# Designing a minibinder against a Phenylobacterium DUF3572 protein

This site on a DUF3572 domain-containing protein from Phenylobacterium posed a problem of mixed chemistry. A helix presented valine, isoleucine and leucine side chains between charged residues, while a neighbouring loop carried an aspartate and a histidine. A binder had to cover the nonpolar surface and also accommodate charges of both signs.

Target sequence: MAEHTPEQLRWLVTARARPGDPGAATVSVLARNAMVPELAFDMMVDWHPGAEAADVEGRALVILSLLFKELAAECERAAGQRFERG

Starting design, a helical minibinder of 94 residues: MSEEEKREWRKRRVSEATELIQEALRSGNSDPDYLDLLFLYAEAKHAALPEKKEEVAEILREILSKPRLSKEEIRRLKKKLRQFLIEAHEAQNQ

Predicted complex (target, then binder):
Amino acid sequence: MAEHTPEQLRWLVTARARPGDPGAATVSVLARNAMVPELAFDMMVDWHPGAEAADVEGRALVILSLLFKELAAECERAAGQRFERG
Amino acid sequence: MSEEEKREWRKRRVSEATELIQEALRSGNSDPDYLDLLFLYAEAKHAALPEKKEEVAEILREILSKPRLSKEEIRRLKKKLRQFLIEAHEAQNQ
Repeated sequence: MAEHTPEQLRWLVTARARPGDPGAATVSVLARNAMVPELAFDMMVDWHPGAEAADVEGRALVILSLLFKELAAECERAAGQRFERG
Repeated sequence: MSEEEKREWRKRRVSEATELIQEALRSGNSDPDYLDLLFLYAEAKHAALPEKKEEVAEILREILSKPRLSKEEIRRLKKKLRQFLIEAHEAQNQ
């Protein structure tokens, strides 16, 4: 059967910011590991003059990490509801 | 300002934004545009010119004035916050 090292199971995340409308940026996020298809999506965040692309990318990733923690909690809640359906 | 001081300054900004976002999530608001607005507020709070700091603080009060903001309200408030950041950036380039 397939064997995976810890490195193959680790998520790899990249983010690339591109300018959009004035004051906005699209941050393209790509997340992958060896076990699943790539997850790819765009986020819109504010990009003021003088900000470096890395700061914009970091902002998007911080927001995303907090949203993902909320999603994980919701998945746990939903699973519990299924197991206890009465 | 040293590289270590710049790194610490950035961390304080992110930490404050994280606290605001976590509170919004606890309150049940996970709108990405709203979360980005809170982050932009934290950036403006730290970067705005000293004479503008009271105006920035008033914007937080407006952000928190009701449990949900419309898309247009969020866009308008982001535009205000962005203007404070633009002013600060321009002043540093003089």

All structures and binding outcomes here came from computation, and none was measured. Each mutant was built on the current lead, initially the starting design, and compared with it.

## The binder's first helix

With Arg13Phe, affinity for the target was predicted to stay about the same. The binder's Arg13 had only grazed target Asp55, and the phenylalanine found no lasting partner. Elsewhere, binder Glu43 gained packing against target His48, and binder Arg82 against target Asp46. Position 13 appeared to contribute little, and the change was not kept.

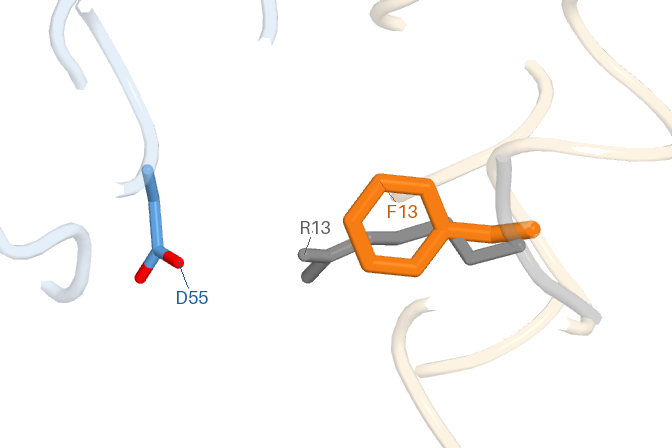
Arg13Phe near target Asp55, with the old side chain in gray, the new one in orange and target residues in blue. Here and below, any dashes link polar atoms that lie close in one sampled model; a bond that most other predictions lack is treated as absent in the text.

The Leu25Val variant's predicted affinity decreased sharply. Binder Leu25 had rested against Leu66 on the target helix, and with valine no reliable complex was obtained. Valine is also nonpolar, but it is shorter and less suited to a helix, so it may have failed to reach its partner.

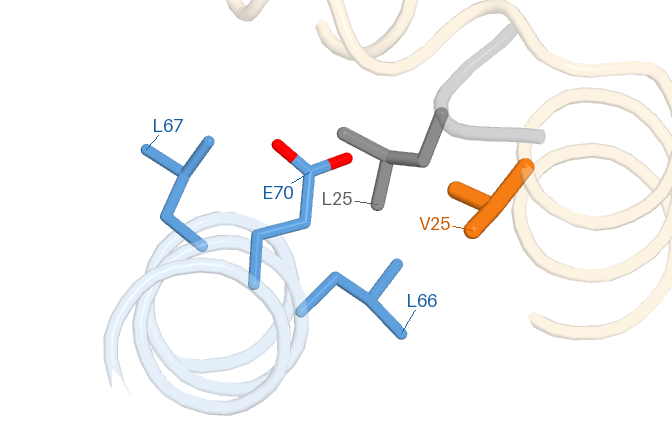
Leu25Val with target Leu66, Leu67 and Glu70.

Modelled binding after Ile21Tyr deteriorated greatly. Ile21, a turn earlier on the same binder helix, had also packed against target Leu66, and the mutant could not be placed with confidence. A large ring with a polar tip was probably a poor fit for a space that had suited a compact aliphatic group.

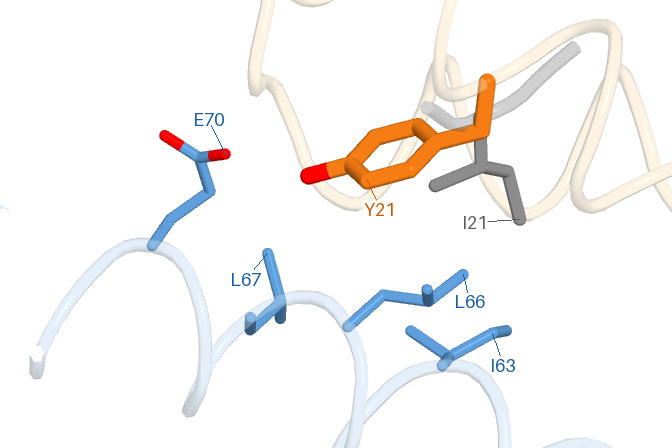
Ile21Tyr with target Ile63, Leu66, Leu67 and Glu70.

## Around target Asp46 and Arg59

With Asp36Ser, affinity was expected to fall steeply. Asp36, on the binder's second helix, had tied several parts of the target together: it packed against Val45 and Ile63, hydrogen-bonded to the backbone of Asp46 and formed a salt bridge with Arg59. The mutant's binding position was uncertain. Serine can hydrogen-bond, but it lacks the charge and reach that this arrangement probably required.

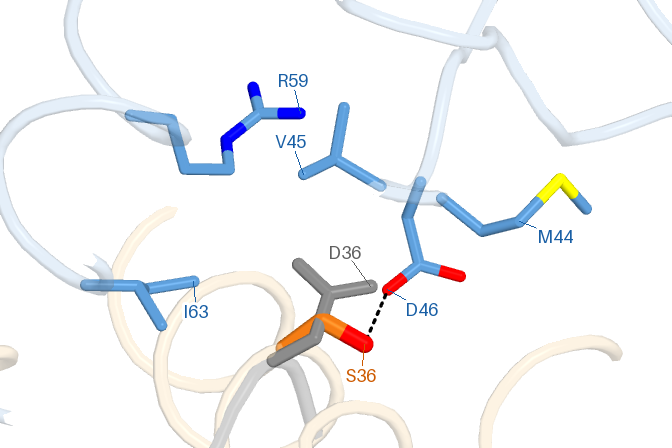
Asp36Ser with target Val45, Asp46, Arg59 and Ile63.

The Arg82Ile variant's computed affinity was also far lower. From the binder's fourth helix, Arg82 had lain against target Gly23 and His48 and formed a salt bridge with target Asp46. No dependable complex emerged with isoleucine, which presumably could neither span that distance nor complement the acidic loop residue.

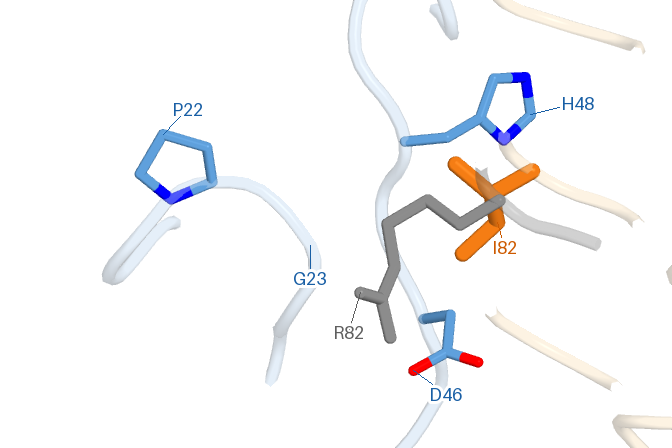
Arg82Ile with target Gly23, Asp46 and His48.

Predicted binding after Phe39Val deteriorated severely. The ring of Phe39, on the binder's second helix, had covered target Arg59 and Val62, whereas the valine mutant had no well-defined docking position. An aromatic face can lie along an arginine side chain while touching a nonpolar neighbour, and valine was probably too small to do both.

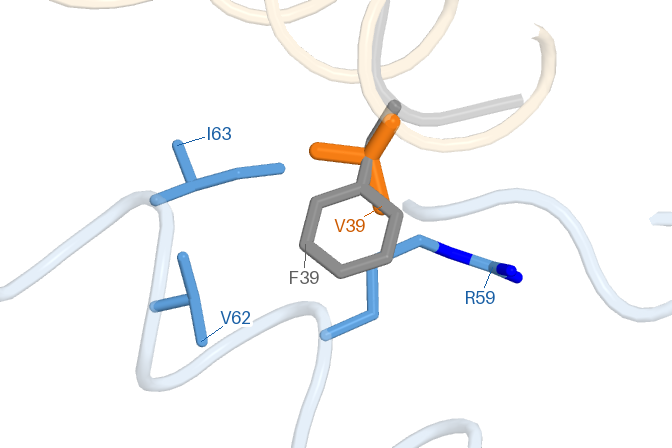
Phe39Val with target Arg59, Val62 and Ile63.

With Phe39Leu, affinity was again predicted to drop a long way. Leucine retained more nonpolar bulk than valine, yet it gave no trustworthy replacement for the packing on target Arg59 and Val62. This suggested that the ring's flat shape or size mattered beyond its hydrophobicity.

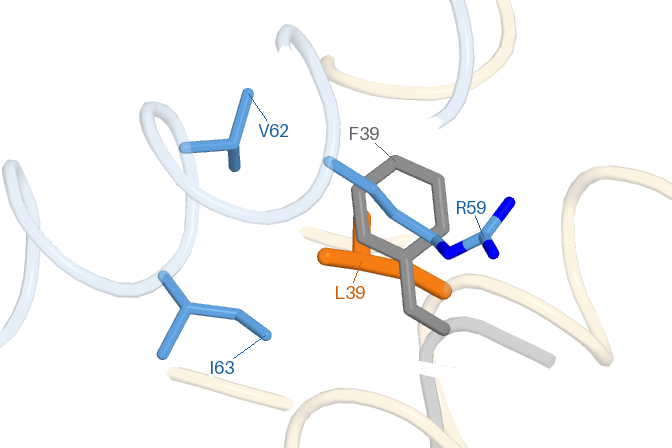
Phe39Leu with target Arg59, Val62 and Ile63.

## Along the target helix

The double mutant Arg10Ala with Leu25Lys had lower predicted affinity, by a plain rather than a drastic margin. In the binder's first helix, alanine removed the charge that had paired with target Asp55, and lysine put a charge where leucine had met target Leu66. The complex could not be modelled reliably. Either change could have been responsible, and nothing in the contacts explained why the pair cost less than Leu25Val alone.

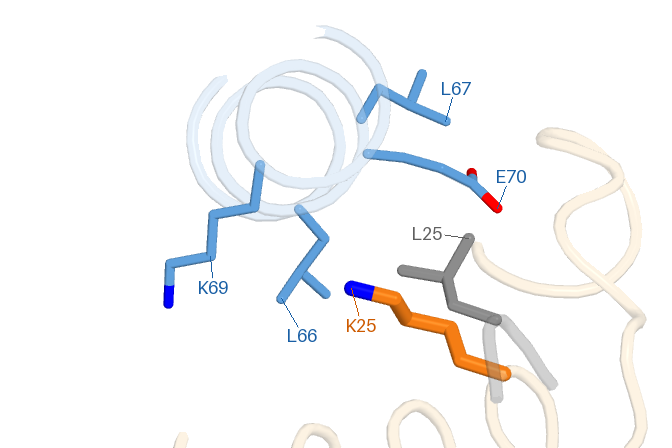
Leu25Lys with target Leu66, Leu67, Lys69 and Glu70.

Computed binding after Ile21Gln deteriorated heavily. A polar amide replaced the binder side chain that had packed on target Leu66, and no convincing bound arrangement remained. Taken with the tyrosine mutant, this pointed to a preference for a compact, wholly nonpolar residue at position 21.

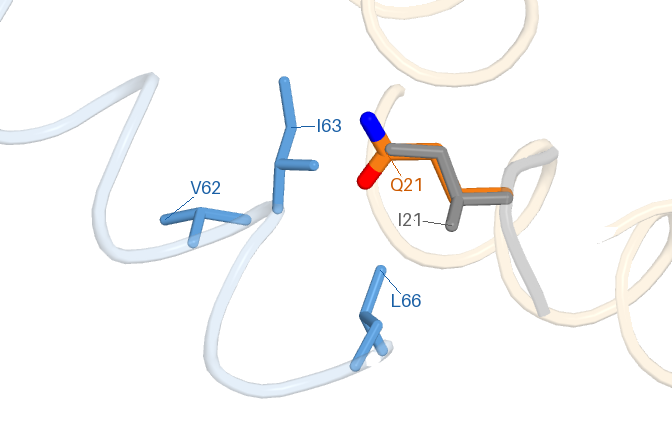
Ile21Gln with target Val62, Ile63 and Leu66.

With Leu35Pro, affinity was expected to decrease sharply. Leu35, on the binder's second helix, had covered target Ile63 and Leu67, and the mutant's placement was unresolved. Proline offers less nonpolar reach and cannot donate a backbone hydrogen bond, so lost packing and a distorted helix were both plausible causes.

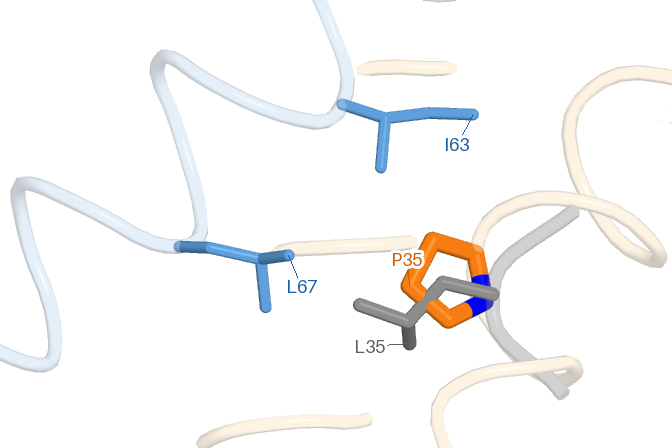
Leu35Pro with target Ile63 and Leu67.

## The second helix and its surroundings

The Glu43Pro variant's modelled affinity decreased greatly. Binder Glu43 had formed a salt bridge with target Arg59, and with proline there was no credible complex to inspect. The change removed a carboxylate and probably disturbed the helix as well, so this mutant could not separate the two effects.

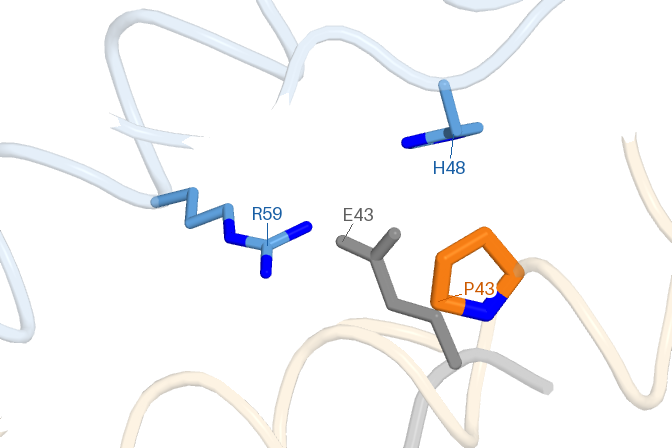
Glu43Pro with target His48 and Arg59.

Predicted binding after Phe39Tyr improved. The binder's tyrosine preserved the packing on target Arg59 and Val62 and also reached target Ile63. Unlike valine and leucine, it kept the aromatic ring, and the slightly longer side chain may have filled the site better. No hydrogen bond from its hydroxyl was seen. This mutant became the current lead.

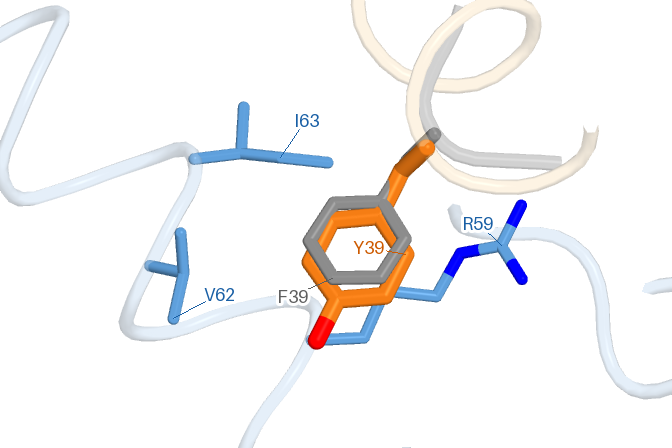
Phe39Tyr with target Arg59, Val62 and Ile63.

With Gln22Arg and Leu40Arg together, affinity was predicted to increase. On the binder's first helix, position 22 gave up its packing on target Leu66 and brought a positive charge near target Lys69. On the second helix, Arg40 retained the leucine's packing on target Asp46 and Arg59, and added a salt bridge to Asp46 and a hydrogen bond to target His48, although it sat close to the like charge of Arg59.

The surroundings shifted too. Binder Arg10 gained a salt bridge with target Glu52, binder Lys78 met target Asp46, and binder Ile86 moved from target Pro49 to His48. Hydrogen bonds from binder Asp36 to the target Arg59 backbone and from binder Glu43 to target His48 were lost. The new polar contacts of Arg40 offered a plausible explanation, but neither change was tested alone. Both were carried into the current lead.

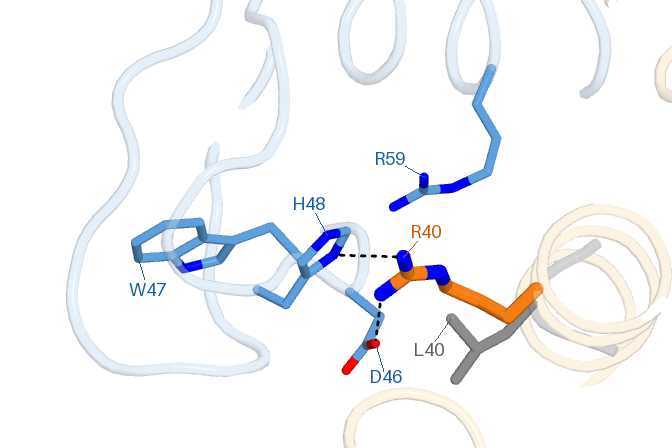
Leu40Arg with target Asp46, Trp47, His48 and Arg59.

When Asp36Ser was made on this new background, the variant's predicted affinity decreased steeply once more. Binder Asp36 had still linked target Val45, Ile63, Arg59 and the Asp46 backbone, and serine again left the binding position in doubt. The intervening changes had apparently not made this carboxylate dispensable.

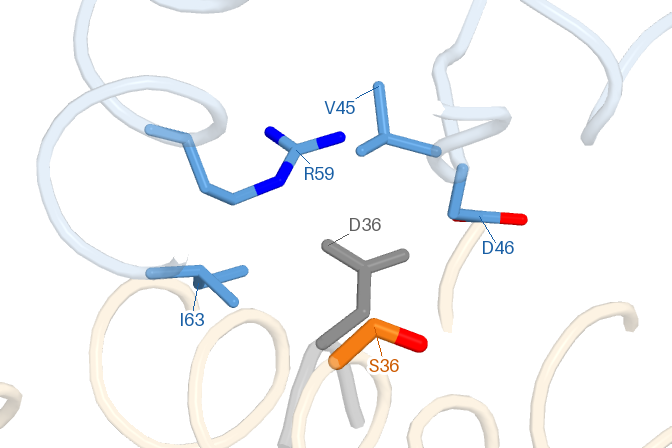
Asp36Ser, laid onto the earlier design's pose, with target Val45, Asp46, Arg59 and Ile63.

## The fourth helix and the edge of the interface

Modelled binding after Ile86Met deteriorated greatly. Ile86, on the binder's fourth helix, had packed against target His48, and methionine kept that contact while also touching target Pro49. The contacts did not explain the loss, a reminder that touching more of the target need not give a better prediction.

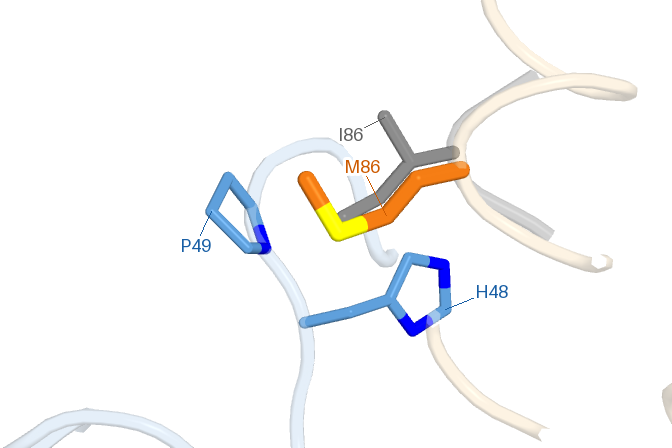
Ile86Met with target His48 and Pro49.

With Ala47Leu, affinity was expected to remain essentially unchanged. Neither side chain at this position on the binder's second helix made steady contact with the target, so the added bulk probably had nothing to cover. Binder Arg10 lost its salt bridge to target Glu52, and binder Arg82 its packing on target Asp46, without evident cost. The change was not kept.

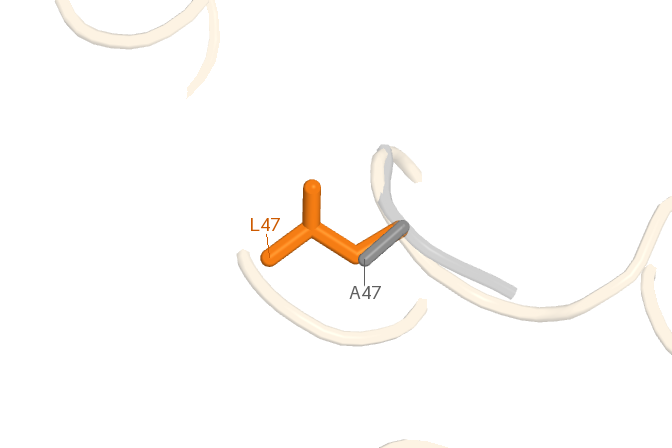
Ala47Leu, with no target residue close enough to be drawn.

The His89Glu variant's computed affinity increased. His89, on the binder's fourth helix, had only brushed target Gly50, whereas glutamate packed against target His48 and hydrogen-bonded to it. A carboxylate is a good acceptor for a histidine NH, which probably turned a marginal position into a useful one. This mutant became the current lead.

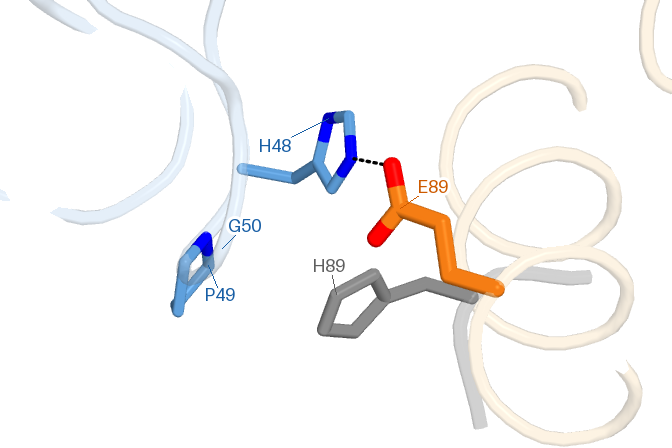
His89Glu with target His48, Pro49 and Gly50.

## Facing target Arg59

Predicted binding after Arg22Gln together with Tyr39Thr deteriorated severely. The first change restored the binder's original glutamine, removing the like charge near target Lys69. The second took away the ring that lay on target Arg59 and Val62. No reliable complex was obtained. The earlier valine and leucine mutants made the missing ring the likelier cause, although this pair did not isolate it.

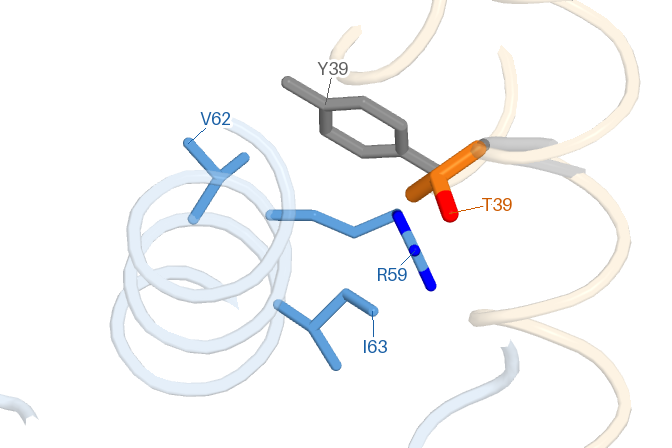
Tyr39Thr, laid onto the earlier design's pose, with target Arg59, Val62 and Ile63.

With Glu43Asp, affinity was predicted to fall sharply. Binder Glu43 had paired with target Arg59, and the mutant could not be docked with confidence even though it kept the charge. Aspartate is a methylene shorter and less favourable in helices. As with proline, both the salt bridge and the helix may have suffered.

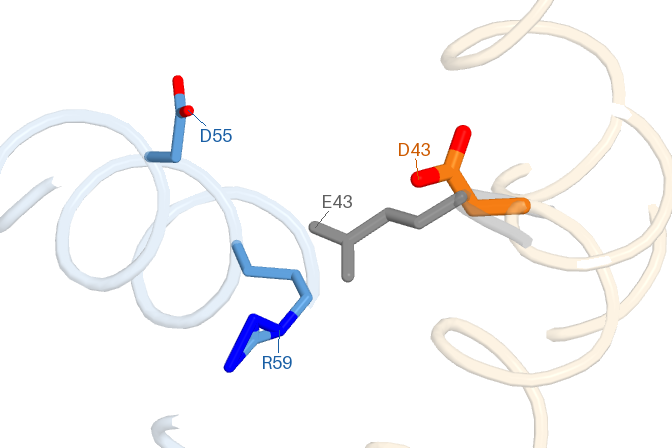
Glu43Asp with target Asp55 and Arg59.

## What the target asked of a binder

The best design overall carried Gln22Arg, Phe39Tyr, Leu40Arg and His89Glu. Its predicted binding was far better than that of the starting design, and its interface was modelled with confidence.

Final design: MSEEEKREWRKRRVSEATELIREALRSGNSDPDYLDLLYRYAEAKHAALPEKKEEVAEILREILSKPRLSKEEIRRLKKKLRQFLIEAEEAQNQ

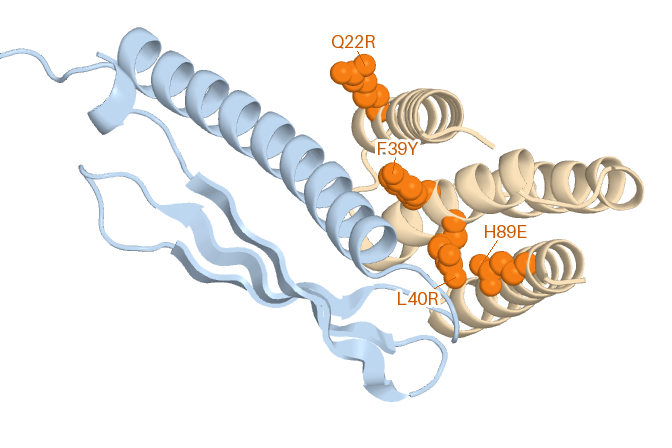
The whole final complex, with the target in pale blue, the binder in pale orange and the side chains that differ from the start as orange spheres.

On the target's nonpolar stretch, the predictions favored well-fitted aliphatic side chains: binder Ile21 and Leu25 against Leu66, and binder Leu35 against Ile63 and Leu67. Around target Arg59 they favored an aromatic ring at binder position 39, with tyrosine the best tried, flanked by aspartate at 36 and glutamate at 43.

At the target loop, they favored binder Arg82 opposite Asp46, and binder Ile86 and Glu89 against His48. Binder Arg40 also engaged both target residues, but was supported only in combination with Arg22. Binder Arg10 paired with target Glu52 and Asp55, though its own contribution was never isolated, and added bulk at binder position 47 or a ring at 13 brought no predicted gain.

The predictions argued against proline in the second helix, polar or oversized residues at position 21, methionine at 86 and loss of the charge at 36 or 82. Shortened side chains at 25, 39 and 43 were disfavored even when their chemical class was preserved, so a binder for this site appeared to need the appropriate reach and shape as much as the appropriate charge or hydrophobicity.